One glutamate on a helix of the clostridial metallopeptidase ImmA stood out at this site: much of the starting nanobody's CDR2 loop gathered around it. Nearby, CDR3 lay against the target's strands, and CDR1 reached toward a glutamate on another helix.

Target sequence: MRKVIINEVNRLIKTYHTRNPFEIAEMMNIEIVYHNLGNLKGYYFYQSRFRFIVINENISEEMQTVICAHELGHDRFHQHLAKNDPIKEFTLFDVTSKPEREANLFTAELLIPDESIMCLVHGECTYSYIAAQLNVPIEIVDFKSQILKYKGYEINSLNISKGNFLKH

Starting nanobody: QVQLQESGGGLVQPGGSLRLSCAASGFRLKNHAMSWVRQAPGEGREWVSSISQFGYYIYYADSVKGRFTIARDNVKNTLYLLMDSLKSDDTAVYYCARTLRRMNIIYSWGQGTQVTVSS

Co-folded model of the target and the binder:
């Protein structure tokens, strides 16, 4: 599954010449809608031949970017789950669901180029440092590190508690 | 509050040109697909043109194709409609709107600006 995610991200970047999930969604004819969603972060909806990424207007722009990439992951791999009901995101980074883990891996691979976090491979930084530098949630950095491990890199970060890090 | 304020309408002779502007406030224009719609007296509203969020897709009604140009300036938070080779049939109140471009769903409107084409 990780290989399929990496290959799809590479295909999208090559086809559309951008890592920006909003631009990719537009060029793929996916509607992006901003709305007040209360506690819901976003959702992906597929009905008839229309595809939607709905994003909560009241979260930060940085989080909106993460949500857009996450829902784009659902468009690429989980359209079949959205045909009857929207895929709703009350809590990002839910690791109990295989589709949510896959969407988060897609997000991390799309938003974070390998070269931008090589300091983790060289033992020169923490996950917190990279999250701050890239302006992404630390959980997305962790998902990216899992992709780097799959690619054969060794990760040398000292301060990640797997239980606490992933329990949100 | 979300507001759309059209301007630039007026009286012109056939063959003339106008540039309509739509100033947006209360939301970021860059986050939305936008449309121009017009309504002649006693008629229903007629879709004129749409532009996608990033401008990769631009659409025109057949009646205005080749004569009108939609454009957006996300820095100024403003939508434009450049109208050339105006005809009497173009006489209408012109509205800008936030839209879902593929579903032709319109979910906010401006007050409109009058365009009158007459000799």
């Amino acid at each position: 599954m990780r290989k399929v995610i990496i290959n799809e991200v590479n295909r999208l970047i090559k086809t559309y010449h951008t890592r920006n999930p909003f631009e990719i969604a537009e060029m793929m004819n996916i509607e992006i809608v901003y709305h007040n969603l209360g506690n819901l972060k976003g959702y992906y909806f597929y009905q008839s031949r229309f595809r939607f990424i709905v994003i909560n207007e009241n979260i930060s722009e940085e989080m909106q970017t993460v949500i857009c990439a996450h829902e784009l992951g659902h468009d690429r791999f989980h359209q079949h789950l959205a045909k009857n009901d929207p895929i709703k995101e009350f809590t990002l980074f839910d690791v109990t669901s295989k589709p949510e883990r896959e969407a988060n891996l897609f997000t991390a691979e799309l938003l974070i180029p390998d070269e931008s976090i090589m300091c983790l491979v060289h033992g020169e930084c923490t996950y917190s440092y990279i999250a701050a530098q890239l302006n992404v949630p630390i959980e997305i950095v962790d998902f990216k590190s899992q992709i780097l491990k799959y690619k054969g890199y060794e990760i040398n970060s000292l301060n990640i508690s797997k239980g606490n890090f992933l329990k949100h | 509050q979300v507001q759309l304020q059209e301007s630039g309408g007026g009286l012109v002779q056939p063959g003339g040109s106008l540039r309509l502007s739509c100033a947006a406030s209360g939301f970021r224009l860059k986050n939305h697909a936008m449309s121009w719609v017009r309504q002649a007296p006693g008629e229903g509203r007629e879709w004129v043109s749409s532009i996608s969020q990033f401008g990769y897709y631009i659409y025109y009604a057949d009646s205005v194709k080749g004569r009108f140009t939609i454009a957006r300036d996300n820095v100024k938070n403003t939508l434009y409609l450049l109208m050339d080779s105006l005809k009497s049939d173009d006489t209408a109140v012109y509205y800008c709107a936030r839209t879902l471009r593929r579903m032709n769903i319109i979910y906010s409107w401006g007050q409109g600006t009058q365009v009158t084409v007459s000799s």

All structures and effects on binding described here were computed, and none was measured in a laboratory. Numbering runs sequentially along each chain and follows no antibody scheme. Each design was compared with the parent sequence, meaning the best one so far.

The first design, Y57V/R101Y, changed two loops. Binder Y57 had rested against target E26, M27 and N29 and hydrogen-bonded to the M27 backbone, while binder R101 bonded to target N29 and the E26 backbone. The pair was predicted to bind worse. No reliable pose emerged, and neither substitution could be blamed alone.

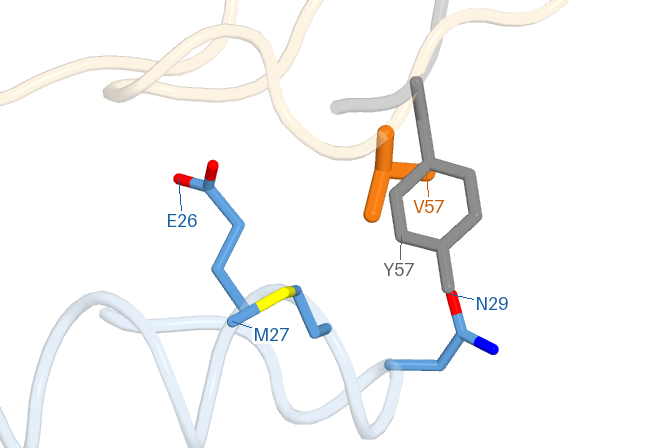
Y57V by target E26, M27 and N29, with the old side chain gray, the new one orange and target residues blue. The close-ups each come from a single predicted structure, whose polar contacts are dashed; the text follows the consensus of the predictions, so the two can differ.

K30H replaced a CDR1 lysine that formed a salt bridge with target E61. The modelled interface deteriorated. The histidine could not be placed confidently, but being shorter and mostly neutral, it probably could not sustain that pairing.

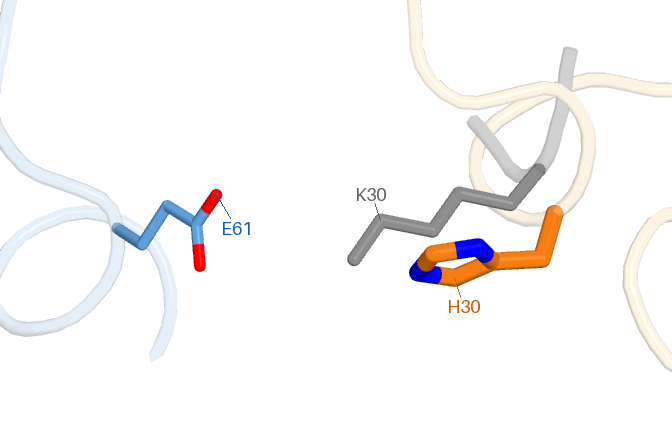
K30H beside target E61.

In CDR3, M103F exchanged a methionine lying against target F50 and F52. It was predicted to be tolerated, without gain, and was not kept. Its geometry was uncertain, though either hydrophobic side chain might suit this aromatic patch.

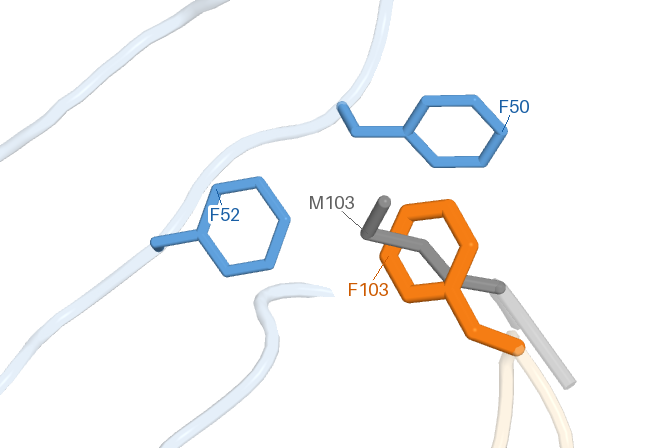
M103F near target F50 and F52.

Y57R altered only the tyrosine covering target E26, M27 and N29. This was a poorer predicted binder, with no dependable pose. Positive charge near a glutamate apparently did not make up for the polar ring.

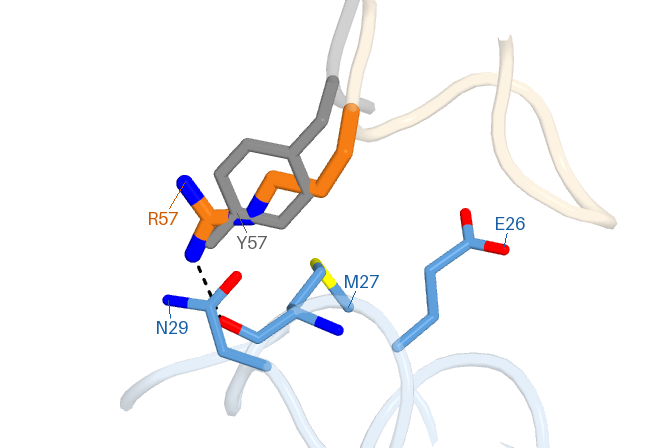
Y57R with target E26, M27 and N29.

R28K/Y56R replaced an arginine paired with target E61 and a tyrosine that touched target E23, E26 and M27, hydrogen-bonding to E23. Predicted binding weakened. The arrangement was too uncertain to show why.

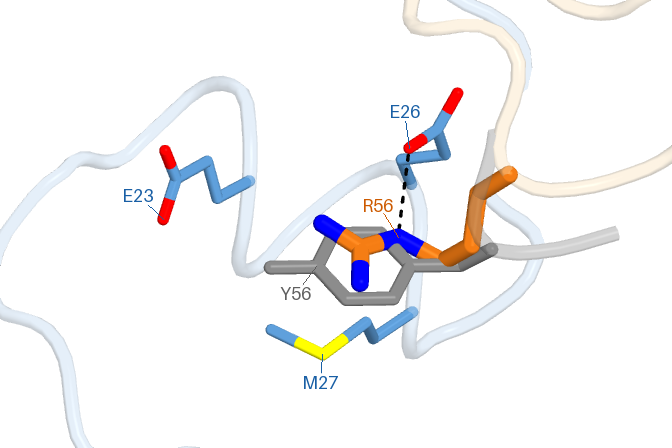
Y56R alongside target E23, E26 and M27.

Y59F/L100F combined a CDR2 position lacking steady target contact with a CDR3 leucine resting on target V33. The combination was predicted to be damaging. A ring at binder position 100 may have been too bulky, but no trustworthy pose was available to check this.

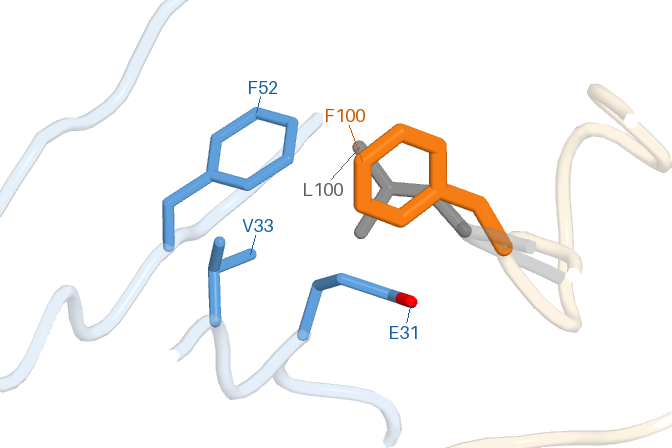
L100F among target E31, V33 and F52.

L100I swapped the same leucine on target V33 for its isomer. The modelled interface improved, and this became the parent sequence. Isoleucine touched target E31 as well as V33, suggesting that branching nearer the backbone fitted the strand better.

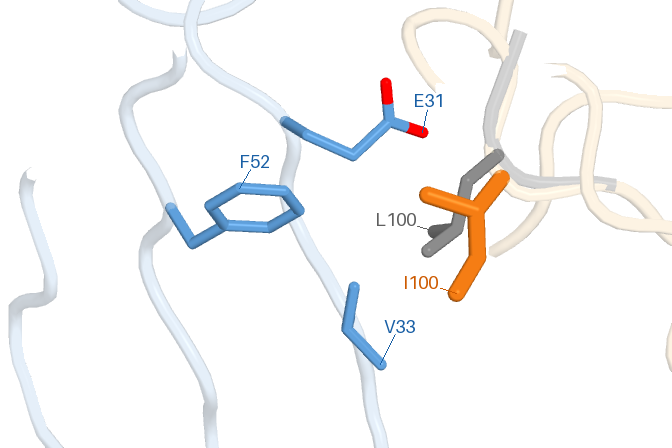
L100I among target E31, V33 and F52.

Next came N31K/R101F. Binder N31 lay against target Y34, while binder R101 now hydrogen-bonded to target N29 and made a backbone bond with target E31. The design was predicted to bind far more tightly, and both substitutions were carried forward. The lysine still touched Y34 and added a salt bridge to target E61 and a hydrogen bond to target Q64. The phenylalanine kept only the backbone bond, with binder R102 taking over the bond to N29. The lysine's reach to the helix plausibly drove the gain, although neither change was made alone.

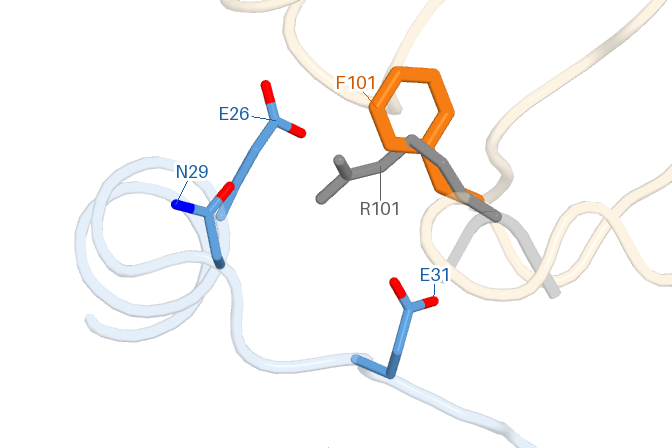
R101F near target E26, N29 and E31.

Q53N/F101L changed two residues that made only backbone hydrogen bonds, with target E26 and E31 respectively. The result was a better predicted binder and became the parent sequence. Both bonds persisted. Binder R102 reached target F52 and binder M103 reached target F45, while some packing was lost, including that of binder Y57 on target M27. Smaller side chains may have let the loops settle differently, but their separate contributions were unresolved.

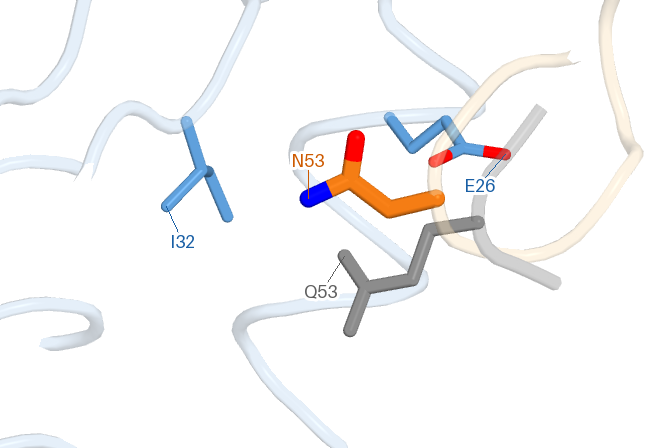
Q53N beside target E26 and I32.

K31F replaced the lysine engaging target Y34, E61 and Q64. The modelled interface deteriorated sharply. Phenylalanine retained only Y34, and binder K30 pairing with E61 did not compensate. This single substitution suggested that the lysine's charged tip supplied something packing alone could not.

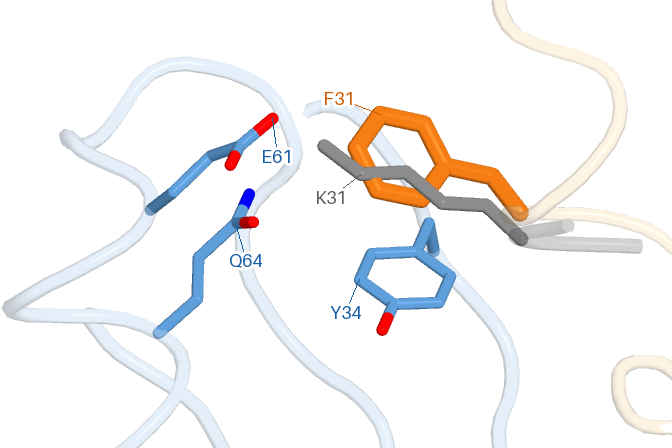
K31F with target Y34, E61 and Q64.

F54L removed a CDR2 ring nestled against target F22, E23 and E26. Predicted binding was essentially unchanged, so the parent sequence stayed. Leucine met the same residues, implying that a nonpolar side chain could serve here without being aromatic.

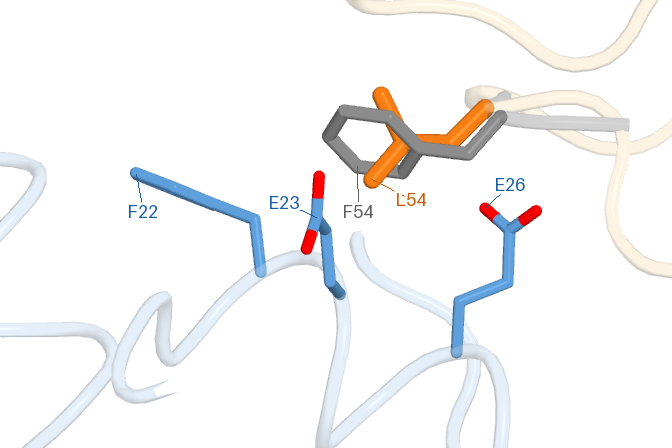
F54L against target F22, E23 and E26.

K31I/Y56N changed the lysine at target Y34, E61 and Q64 together with the tyrosine at target E23, E26 and M27. It was predicted to bind far more weakly. Isoleucine held only Y34, and asparagine only E26, to which it hydrogen-bonded. Losing the lysine's polar contacts probably hurt again, and reduced coverage of the helix by CDR2 may have added to the cost.

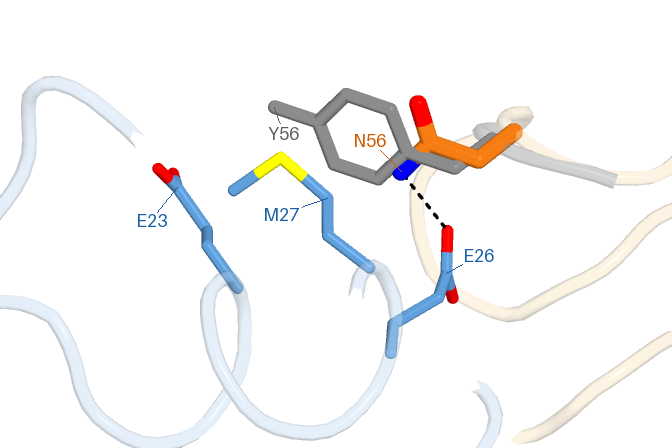
Y56N near target E23, E26 and M27.

F54W/R102M enlarged the ring on target F22, E23 and E26, and replaced an arginine that hydrogen-bonded to target N29 and lay along target E31, F50 and F52. This was a poorer predicted binder. Tryptophan additionally reached target N20 and methionine target I30, but the N29 hydrogen bond disappeared and binder M103 left target F45. Those losses may have outweighed the extra packing, though either substitution could have been responsible.

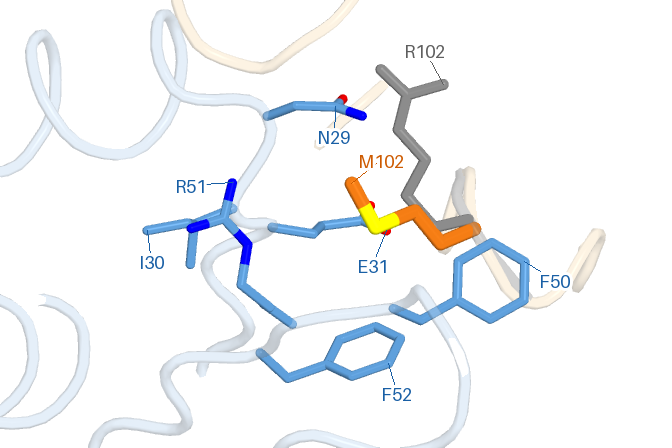
R102M amid target N29, I30, E31, F50, R51 and F52.

K31R/N53Q exchanged the lysine at target Y34, E61 and Q64 and restored glutamine where asparagine made a backbone bond with target E26. The pair was predicted to be severely damaging. Glutamine kept that bond, but arginine touched only Y34, and CDR3 lost some aromatic contacts. Positive charge alone seemed insufficient at binder position 31, although the reversion may also have contributed.

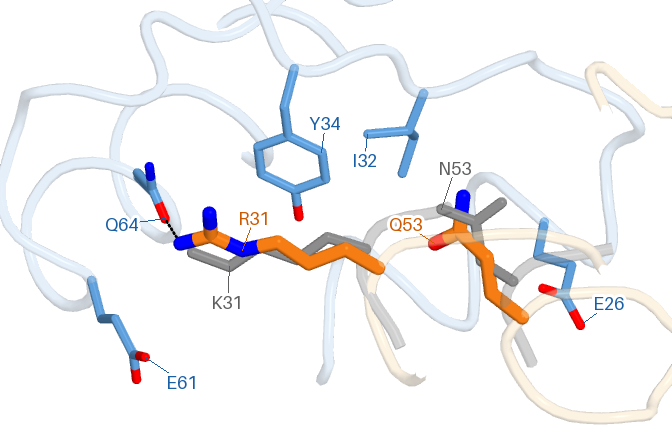
K31R/N53Q with target E26, I32, Y34, E61 and Q64.

S52T added a methyl group to a serine that touched and hydrogen-bonded to target E26. The substitution was predicted to be tolerated but was not adopted. Threonine preserved both interactions, presumably because it also carries a hydroxyl.

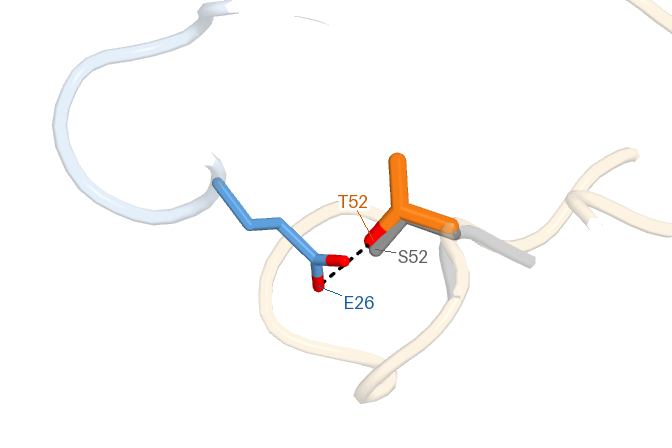
S52T beside target E26.

Y56F/Y57V altered neighbouring tyrosines. The first hydrogen-bonded to target E23, while the second bonded to the target's M27 backbone and rested on E26 and N29. The design was predicted to bind much worse. Phenylalanine kept its packing but lost the E23 bond, and valine merely grazed E26 and N29. Removing both hydroxyls and one ring probably loosened CDR2, with each substitution's share unknown.

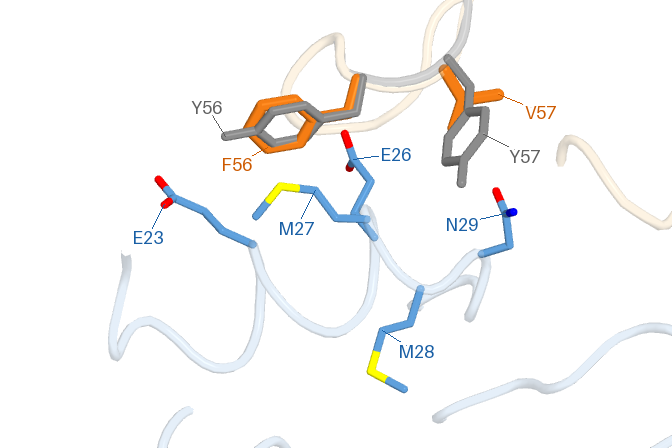
Y56F/Y57V along target E23, E26, M27, M28 and N29.

R28D/Y57H reversed the charge of an arginine paired with target E61 and replaced the tyrosine at target E26, M27 and N29. Predicted binding stayed about level, and the parent sequence was retained. Histidine touched E26 and hydrogen-bonded to its backbone and to N29, so another polar ring seemed workable. Aspartate sat near the like-charged E61, and the contacts did not explain why no net penalty appeared.

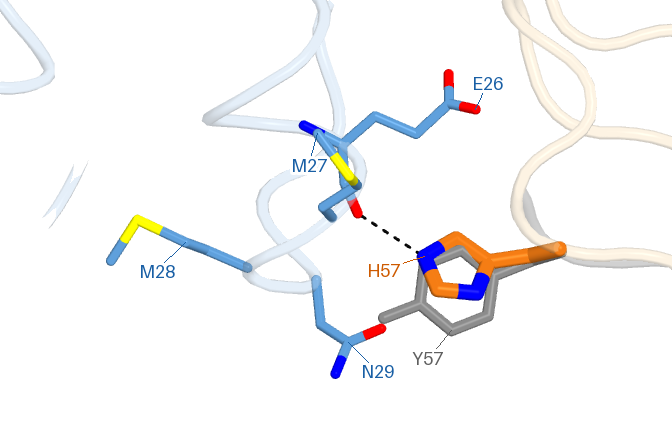
Y57H by target E26, M27, M28 and N29.

The best design overall carried N31K/Q53N/L100I/R101L. It was a far better predicted binder than the starting nanobody, with a confidently modelled interface.

Final sequence: QVQLQESGGGLVQPGGSLRLSCAASGFRLKKHAMSWVRQAPGEGREWVSSISNFGYYIYYADSVKGRFTIARDNVKNTLYLLMDSLKSDDTAVYYCARTILRMNIIYSWGQGTQVTVSS

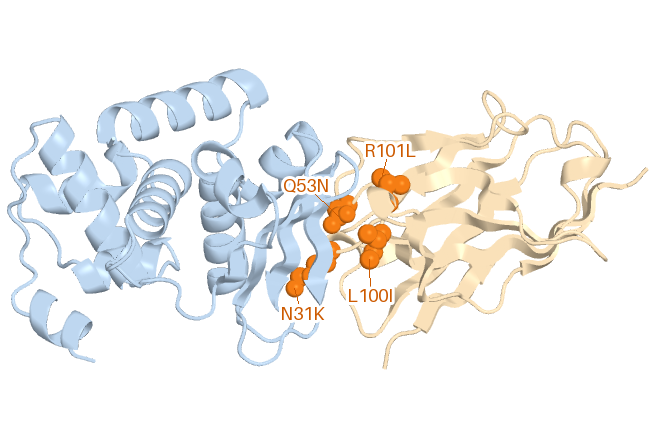
The final complex, with the target pale blue, the binder pale orange and side chains differing from the start as orange spheres.

Against this target, the predictions most clearly favored lysine at binder position 31, lying on target Y34 and reaching E61 and Q64. Every design that replaced it fared much worse, even with arginine.

Around target E26, they favored a small hydroxyl at binder position 52, phenylalanine or leucine at 54, tyrosine at 56 and a hydrogen-bonding ring at 57. Binder N53 and L101, which bonded through backbone contacts, were favored as a pair. Along the strands, the preferred binder had isoleucine at 100 on target V33, arginine at 102 linking target N29 with F50 and F52, and a hydrophobic residue at 103 against target F45 and F52.

The predictions argued against arginine at binder position 57 and, in the starting sequence, histidine at 30. On the weaker evidence of paired substitutions, they also discouraged valine at 57, replacing binder Y56, and trading hydrogen bonds for hydrophobic bulk.